A phenylalanine near the target's C-terminus stands out at this site, an aromatic ring at one end of a helix that mixes hydrophobic and charged side chains. The target is a carbonic anhydrase from a Clostridiaceae bacterium, possibly one domain of it, and the binder is a 66-residue minibinder with two helices. All structures and binding effects here are predicted by computer, not measured.

Target: MDLSTRLKRFKETEYDINREKYDKIVASQNPHTLFITCSDSRIDVEKILQADPGEIFHIRNIANIVPREKEPDNHPSVISAIEYAVKVLGVENIVVCGHSNCGGCAAMMHVQDYETKLPYTSEWIRQSILIRDCVKEKYSELSEAEQLEKLEKLNMVQQLDNLMTYDFVAEKVNAGTLKLLGLYFDISTGVVSEYVFDEEMDDLVKEIIKRREKQFQTEATT

Starting binder: MSRAKRASIAGLKYMLKRLRDWLNEYYSDTRRRIKDEEARRELERRYRESLRFLAERAATVARFER

This is the structural model for those sequences.
């Protein structure tokens, strides 16, 4: 089916049939949630959330990454979307949703193979290399598929911590007017679960905390 | 202290808070489900170890602010 036919079908079978949903959003948007997920084509956010048009503000990128606060102009596309959602739209939730079989996390596992062929992707996923290192070191005895699953979940969790490096996010979270949530979508089962610590992930989170402390001490002495 | 360093400290504090909140919930839920006394003692031992870890990290992060 070509593009023009798809657009006509949308108008006739979705828009015109569901005018009440679309009439509500003609003049403005009022989303309750900023949803941050991977660009992976298998993730359909509105279907997963059973959301109507206008409910969700979106960020989609490779491996569902939130850059840590450094300078506002390093990653303006991502940072501006977070800022707008929080300051202008007043979203009540920010959700970071990771997923199984993530190509971006798989690329992290083998980043040296991608540095020449995919320089922009490699630079982007390097933001989570500390996390990848922890997984490979801690679980060297596990299969690559098992390591990848741990990385997908741990990477997603770390994006919640990265959100808190922005003053305008932290202020509202601490005031109780903004909630941060971490979700994991298992593509093979359709199950979406909230992150829950287990014994193995607890050890990884502890290791990441120690490494970030060391980074802070090194930077503070220079 | 620079803005980047304040942001790093804020991130660390949030990681510690989130880990503590989830750990307390996990321990409470799991303890209610476990009937075996030896398994309950092991759960309690691991819980106390994790709380000690968090207290030590919180003290370290507080030192970063001084």
């Amino acid at each position: 089916m070509d593009l023009s036919t798809r657009l006509k079908r949308f108008k006739e079978t979705e828009y015109d049939i569901n005018r009440e949903k679309y009439d509500k959003i003609v003049a403005s948007q009022n989303p309750h949630t900023l949803f941050i997920t991977c660009s992976d084509s298998r993730i359909d956010v509105e279907k997963i959330l059973q959301a109507d048009p206008g409910e969700i503000f979106h960020i989609r990128n490779i491996a569902n990454i939130v850059p840590r606060e450094k300078e506002p102009d390093n990653h303006p596309s991502v940072i501006s979307a977070i800022e707008y959602a929080v300051k202008v739209l007043g979203v009540e939730n920010i959700v970071v949703c990771g997923h199984s079989n993530c190509g971006g996390c798989a690329a992290m596992m083998h980043v040296q193979d991608y540095e020449t062929k995919l320089p922009y992707t490699s630079e982007w996923i390097r933001q989570s290399i500390l996390i990848r290192d922890c997984v490979k070191e801690k679980y060297s005895e596990l299969s690559e598929a098992e390591q990848l699953e741990k990385l997908e979940k741990l990477n997603m969790v770390q994006q919640l911590d990265n959100l808190m490096t922005y003053d305008f996010v932290a202020e509202k979270v601490n005031a109780g007017t903004l909630k941060l949530l971490g979700l994991y979508f298992d593509i093979s089962t359709g199950v979406v679960s909230e992150y829950v610590f287990d014994e193995e992930m607890d050890d990884l989170v502890k290791e990441i905390i120690k490494r970030r402390e060391k980074q802070f001490q090194t930077e503070a002495t220079t | 202290m620079s803005r980047a360093k304040r942001a790093s400290i804020a991130g660390l504090k949030y990681m510690l808070k989130r880990l503590r909140d989830w750990l307390n919930e996990y321990y409470s839920d799991t303890r209610r489900r476990i009937k075996d006394e030896e398994a309950r003692r092991e759960l309690e031992r691991r819980y106390r170890e994790s709380l000690r870890f968090l207290a030590e990290r919180a003290a370290t992060v507080a030192r970063f602010e001084r």

Each step is compared with the reference, the best design so far. Swaps are always in the binder, and the residues they contact are the target's.

Step 1 makes K5A, Y14F and M15K in helix 1. K5 lies against F216 and hydrogen-bonds to the E219 backbone, Y14 covers L160, D161, M164 and L180, and M15 meets D161, I208 and I209. The predicted interaction suffers. No reliable pose emerges. Putting a charge beside two isoleucines may be costly, but the swaps cannot be separated.

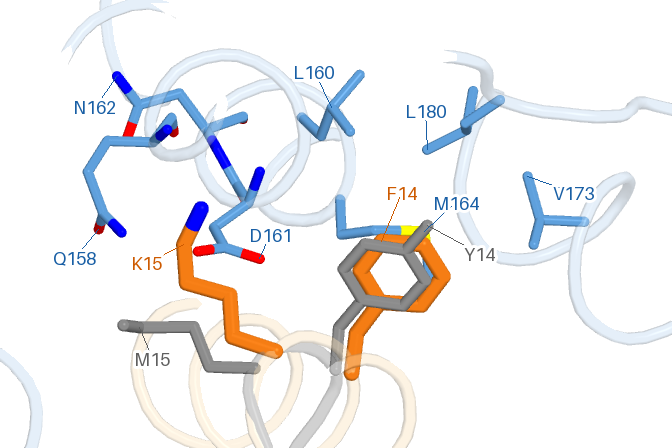
M15K and Y14F laid onto the earlier pose near L160, D161 and M164, with old side chains gray, new ones orange and target residues blue. In every panel, a dashed line is a polar contact in that particular model; only those that persist from model to model count as bonds in the text.

Step 2 combines R3E, L19N and F64M. R3 forms a salt bridge with E69, L19 rests on F197, D202 and K206, and F64, in helix 2, meets E213, F216 and Q217. The modelled interface is plausibly less stable. Its geometry is uncertain, though charge repulsion at E69 and lost hydrophobic contact at position 19 could both contribute.

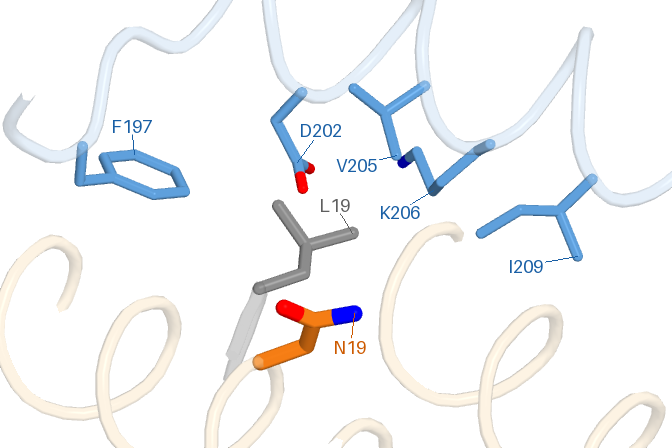
L19N with target F197, D202, V205 and K206.

Step 3 evaluates Y26R, at a helix 1 position with no consistent target contact. This binder is predicted to bind more strongly than the reference. R26 hydrogen-bonds to the F197 backbone and forms a salt bridge with D202, so a long cationic side chain seems to suit this acidic edge. Y26R is carried forward.

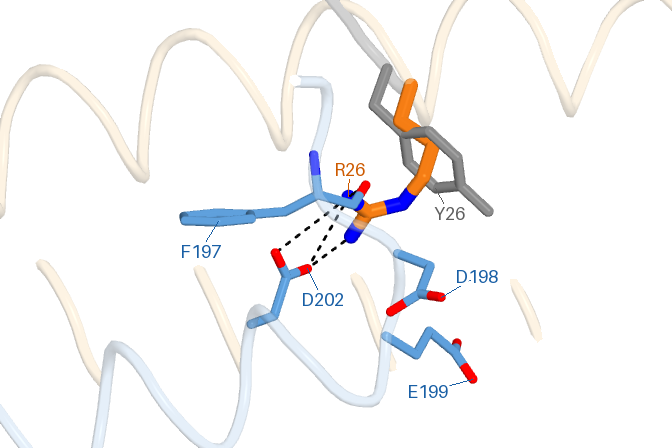
Y26R with target F197, D198, E199 and D202.

Step 4 is S50L in helix 2, where the serine hydrogen-bonds to K206. The computed binding call is a large loss. The variant finds no dependable pose. Leucine cannot make that hydrogen bond, and its bulk may crowd the lysine.

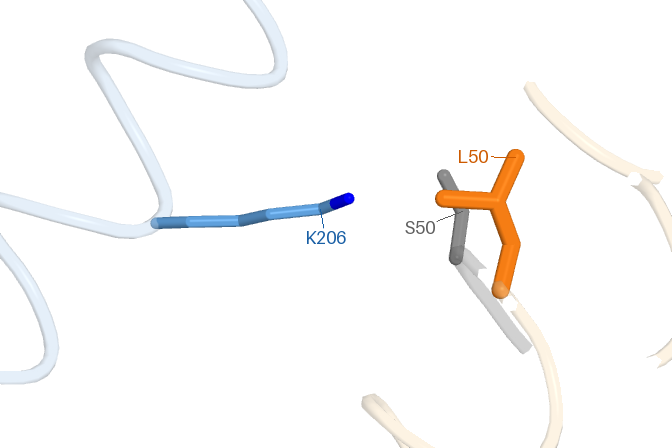
S50L beside target K206.

Step 5 is K5Y, replacing the lysine that lies along F216. Predicted binding deteriorates sharply. The complex cannot be placed with confidence. Perhaps a rigid ring fits less well than a flexible chain here, or the positive charge matters near the target's glutamates.

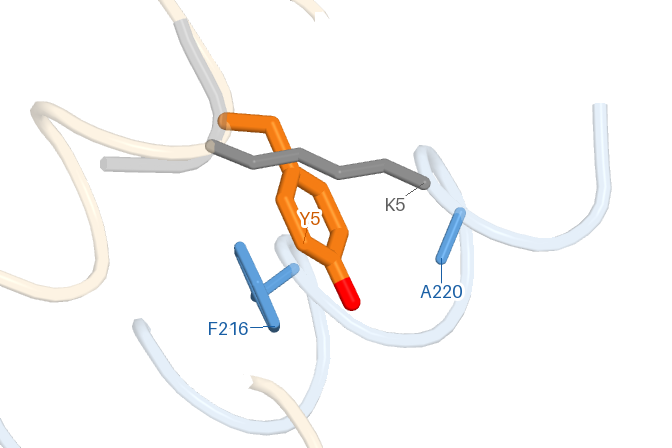
K5Y with target F216 and A220.

Step 6 brings A10E, M15F and R57A. A10 grazes M164, M15 contacts D161 and I209, and R57 lies on I209 while forming a salt bridge with E213. With these swaps, predicted affinity falls steeply. No trustworthy pose results. An added acid near D161, a stiffer residue at 15 and the missing salt bridge are all possible causes.

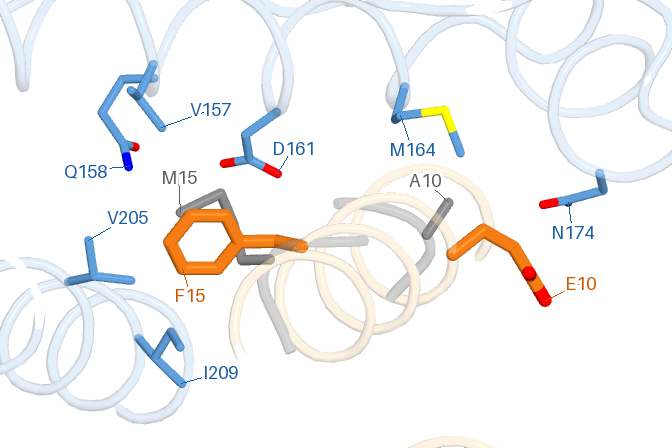
M15F and A10E laid onto the earlier pose near target D161, M164 and I209.

Step 7 is A7Q in helix 1, where the alanine's methyl sits against T165. The modelled interaction suffers badly. The pose is unresolved, and a likely reading is that glutamine needs more room than this spot offers.

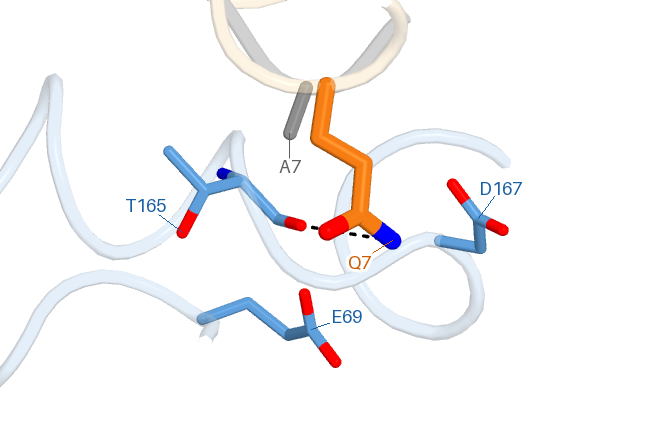
A7Q with target E69, T165 and D167.

Step 8 is A7G, removing that same methyl from beside T165. The predicted interface is plausibly far more stable. G7 only brushes M164 and T165. Elsewhere in the binder, R18 gains a salt bridge with D161, L19 contacts F197 and W22 contacts D198, while R46 leaves E199. Glycine usually destabilizes a helix, but here it may let helix 1 seat better, which fits the glutamine result. A7G is carried forward.

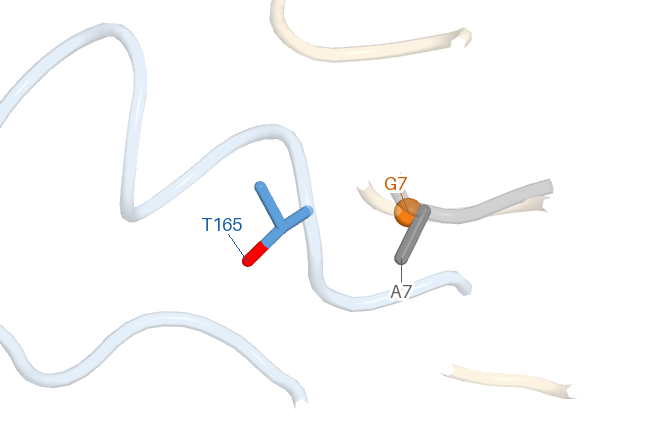
A7G beside target T165.

Step 9 evaluates G7A, R18N and F53H. G7 skims M164 and T165, R18 pairs with D161, and F53 lies across K206 and K210. This binder is expected to bind far more weakly than the reference. It has no well-defined pose. Restoring the methyl reverses step 8 and probably contributes, while the shares of the other swaps are unknown.

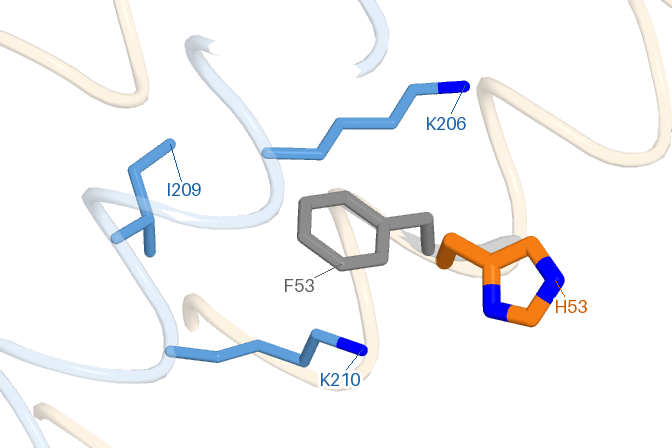
F53H laid onto the earlier pose near target K206, I209 and K210.

Step 10 is K5I, again at the lysine against F216. The predicted binding call is a large loss. No credible pose appears. As with tyrosine, a hydrophobic side chain does not replace lysine, suggesting that flexibility or charge counts for more.

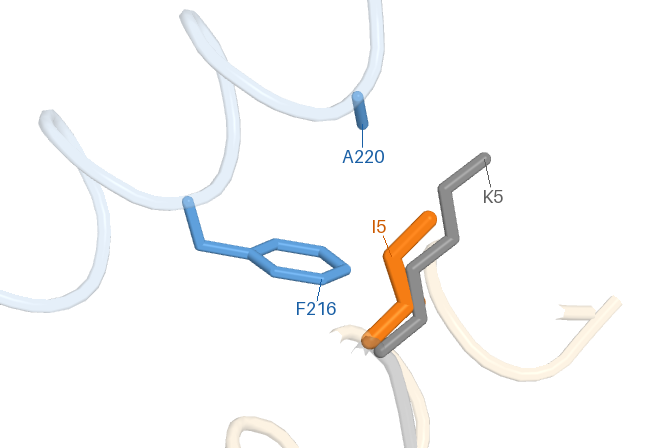
K5I with target F216 and A220.

Step 11 makes K5S, S8R and L12F. K5 and S8 both contact F216, and L12 sits among I209, R212 and E213. Computed binding deteriorates greatly. S5 merely grazes E219, R8 meets R68 and F216 and forms a salt bridge with E219, and F12 extends to F216. Binder M15 loses I208 and F64 loses E213, while T60 gains a hydrogen bond to E213. The contacts do not readily explain so large a drop, though losing K5 fits the earlier steps.

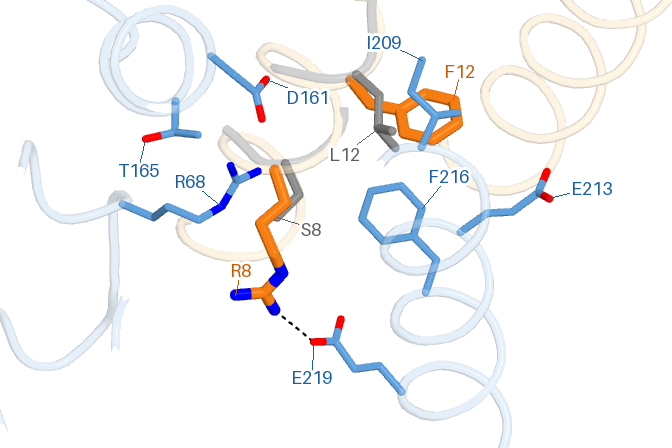
L12F and S8R with target R68, I209, E213, F216 and E219.

Step 12 combines G11S, D21F and F64M. G11 lightly touches D161, M164 and T165, D21 has no lasting contact, and F64 meets E213, F216 and Q217. Through these swaps, predicted affinity rises. S11 hydrogen-bonds to the D161 backbone and rests on M164, F21 stays clear of the target, and M64 keeps only F216. Binder R26 gains D198, while A4, L12 and W22 lose K70, R212 and D198 respectively. The new hydrogen bond is a plausible cause, but no swap is isolated. All three are carried forward.

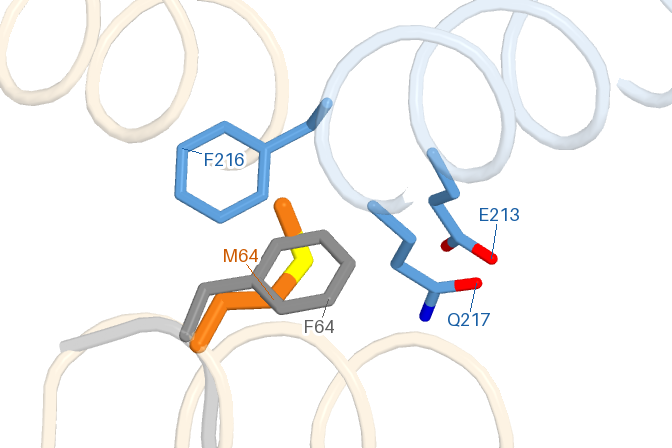
F64M with target E213, F216 and Q217.

Step 13 is T60E in helix 2, where the threonine lies against E213. The predicted interaction suffers. E60 makes a hydrogen bond to Q217, but placing a carboxylate close to E213 probably costs more than that bond returns.

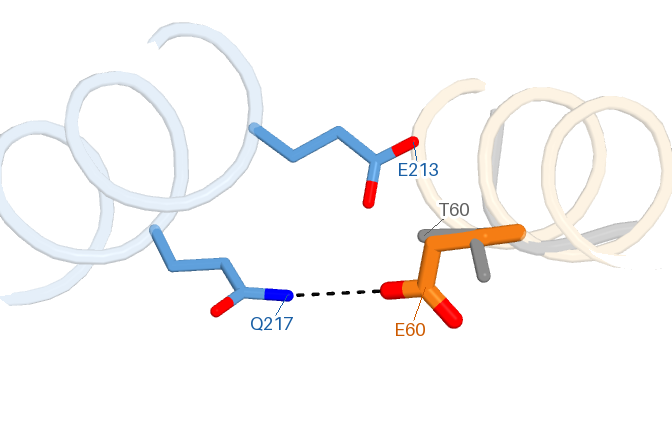
T60E with target E213 and Q217.

Step 14 brings A4K, L19F and L23I in helix 1. A4 grazes E69, K70 and E71, L19 rests on D202 and K206, and L23 makes no stable contact. The modelled interface is plausibly more stable. K4 lies against K70 and forms a salt bridge with E219, F19 adds V205, and I23 brushes D202. Binder L12 and M15 pick up R212, while L12 loses I209 and R26 loses D198. The added charge pair and fuller hydrophobic packing may both help. All three swaps are carried forward.

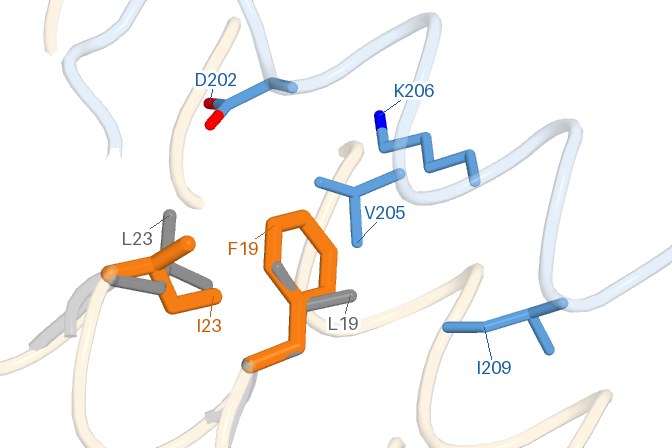
L19F and L23I with target D202, V205, K206 and I209.

Step 15 evaluates Y14S, R57A and T60A. Y14 covers L160, D161, M164 and L180, R57 contacts I209 and pairs with E213, and T60 skims E213 and Q217. This binder is predicted to bind far more weakly than the reference. S14 loses steady contact, both alanines only graze E213, and the pose shifts. Binder R3 lets go of E69 and E71, while R18 settles on D161 and M164 and R26 on F197. Trimming anchors from both helices at once likely loosens the fit.

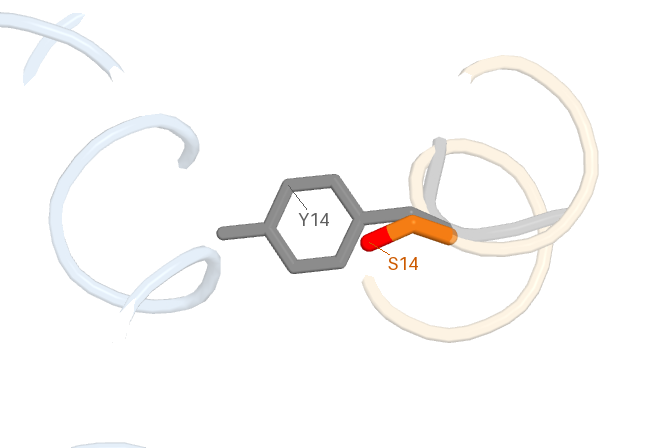
Y14S with the old binder laid onto the new pose, no target residue being close enough to draw.

Step 16 is E49D in helix 2, where the glutamate makes only glancing contact with K206. The computed binding call is essentially no change. D49 has the same charge and the same marginal contact, so length seems to matter little here. The reference stays.

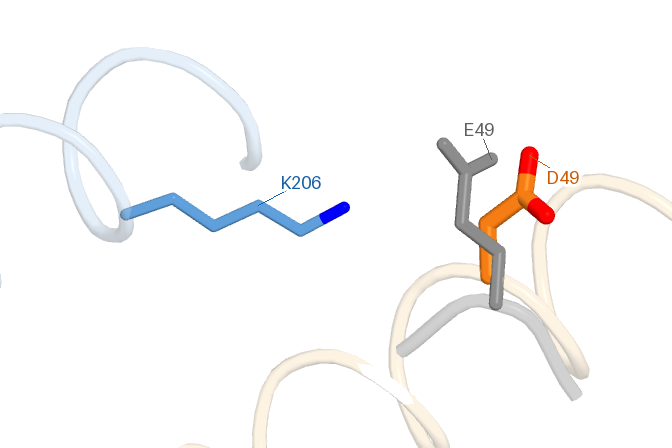
E49D beside target K206.

The best design is the one from step 14, carrying A4K, A7G, G11S, L19F, D21F, L23I, Y26R and F64M. Its predicted binding is far better than the starting binder's, and its interface is modelled with confidence.

Final binder: MSRKKRGSIASLKYMLKRFRFWINERYSDTRRRIKDEEARRELERRYRESLRFLAERAATVARMER

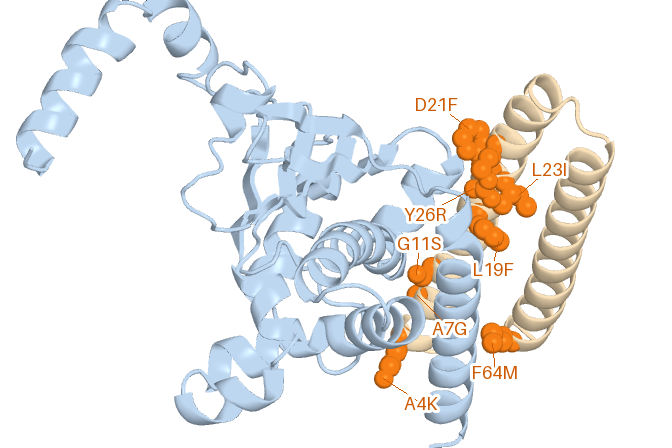
The final complex, target pale blue and binder pale orange, with side chains that differ from the start as orange spheres.

For this target, the predictions favor a hydrophobic stripe along helix 1, bordered by positive charge. Binder Y14 covers the L160, M164 and L180 patch, while L12, M15, L16, F19 and W22 follow the target from F197 to E213. On helix 2, F53 lies over K206, I209 and K210, and M64 meets F216. Basic residues answer the target's acids: R3 with E69 and E71, K4 with E219, R6 with D167, R18 with D161, R26 with D202, R46 with E199 and R57 with E213. Many of these roles rest on modelled contacts or grouped swaps.

Single swaps give the firmest guidance. The predictions favor glycine at binder position 7 facing T165, arginine at 26, a small hydrogen-bonding serine at 50 and lysine at 5 against F216. Serine at 11 also fits, though it is never tested alone. They disfavor bulk at 7 or 50, aromatic or branched hydrophobic residues at 5, an acid at 60 beside E213, and trimming Y14, R57 and T60 together.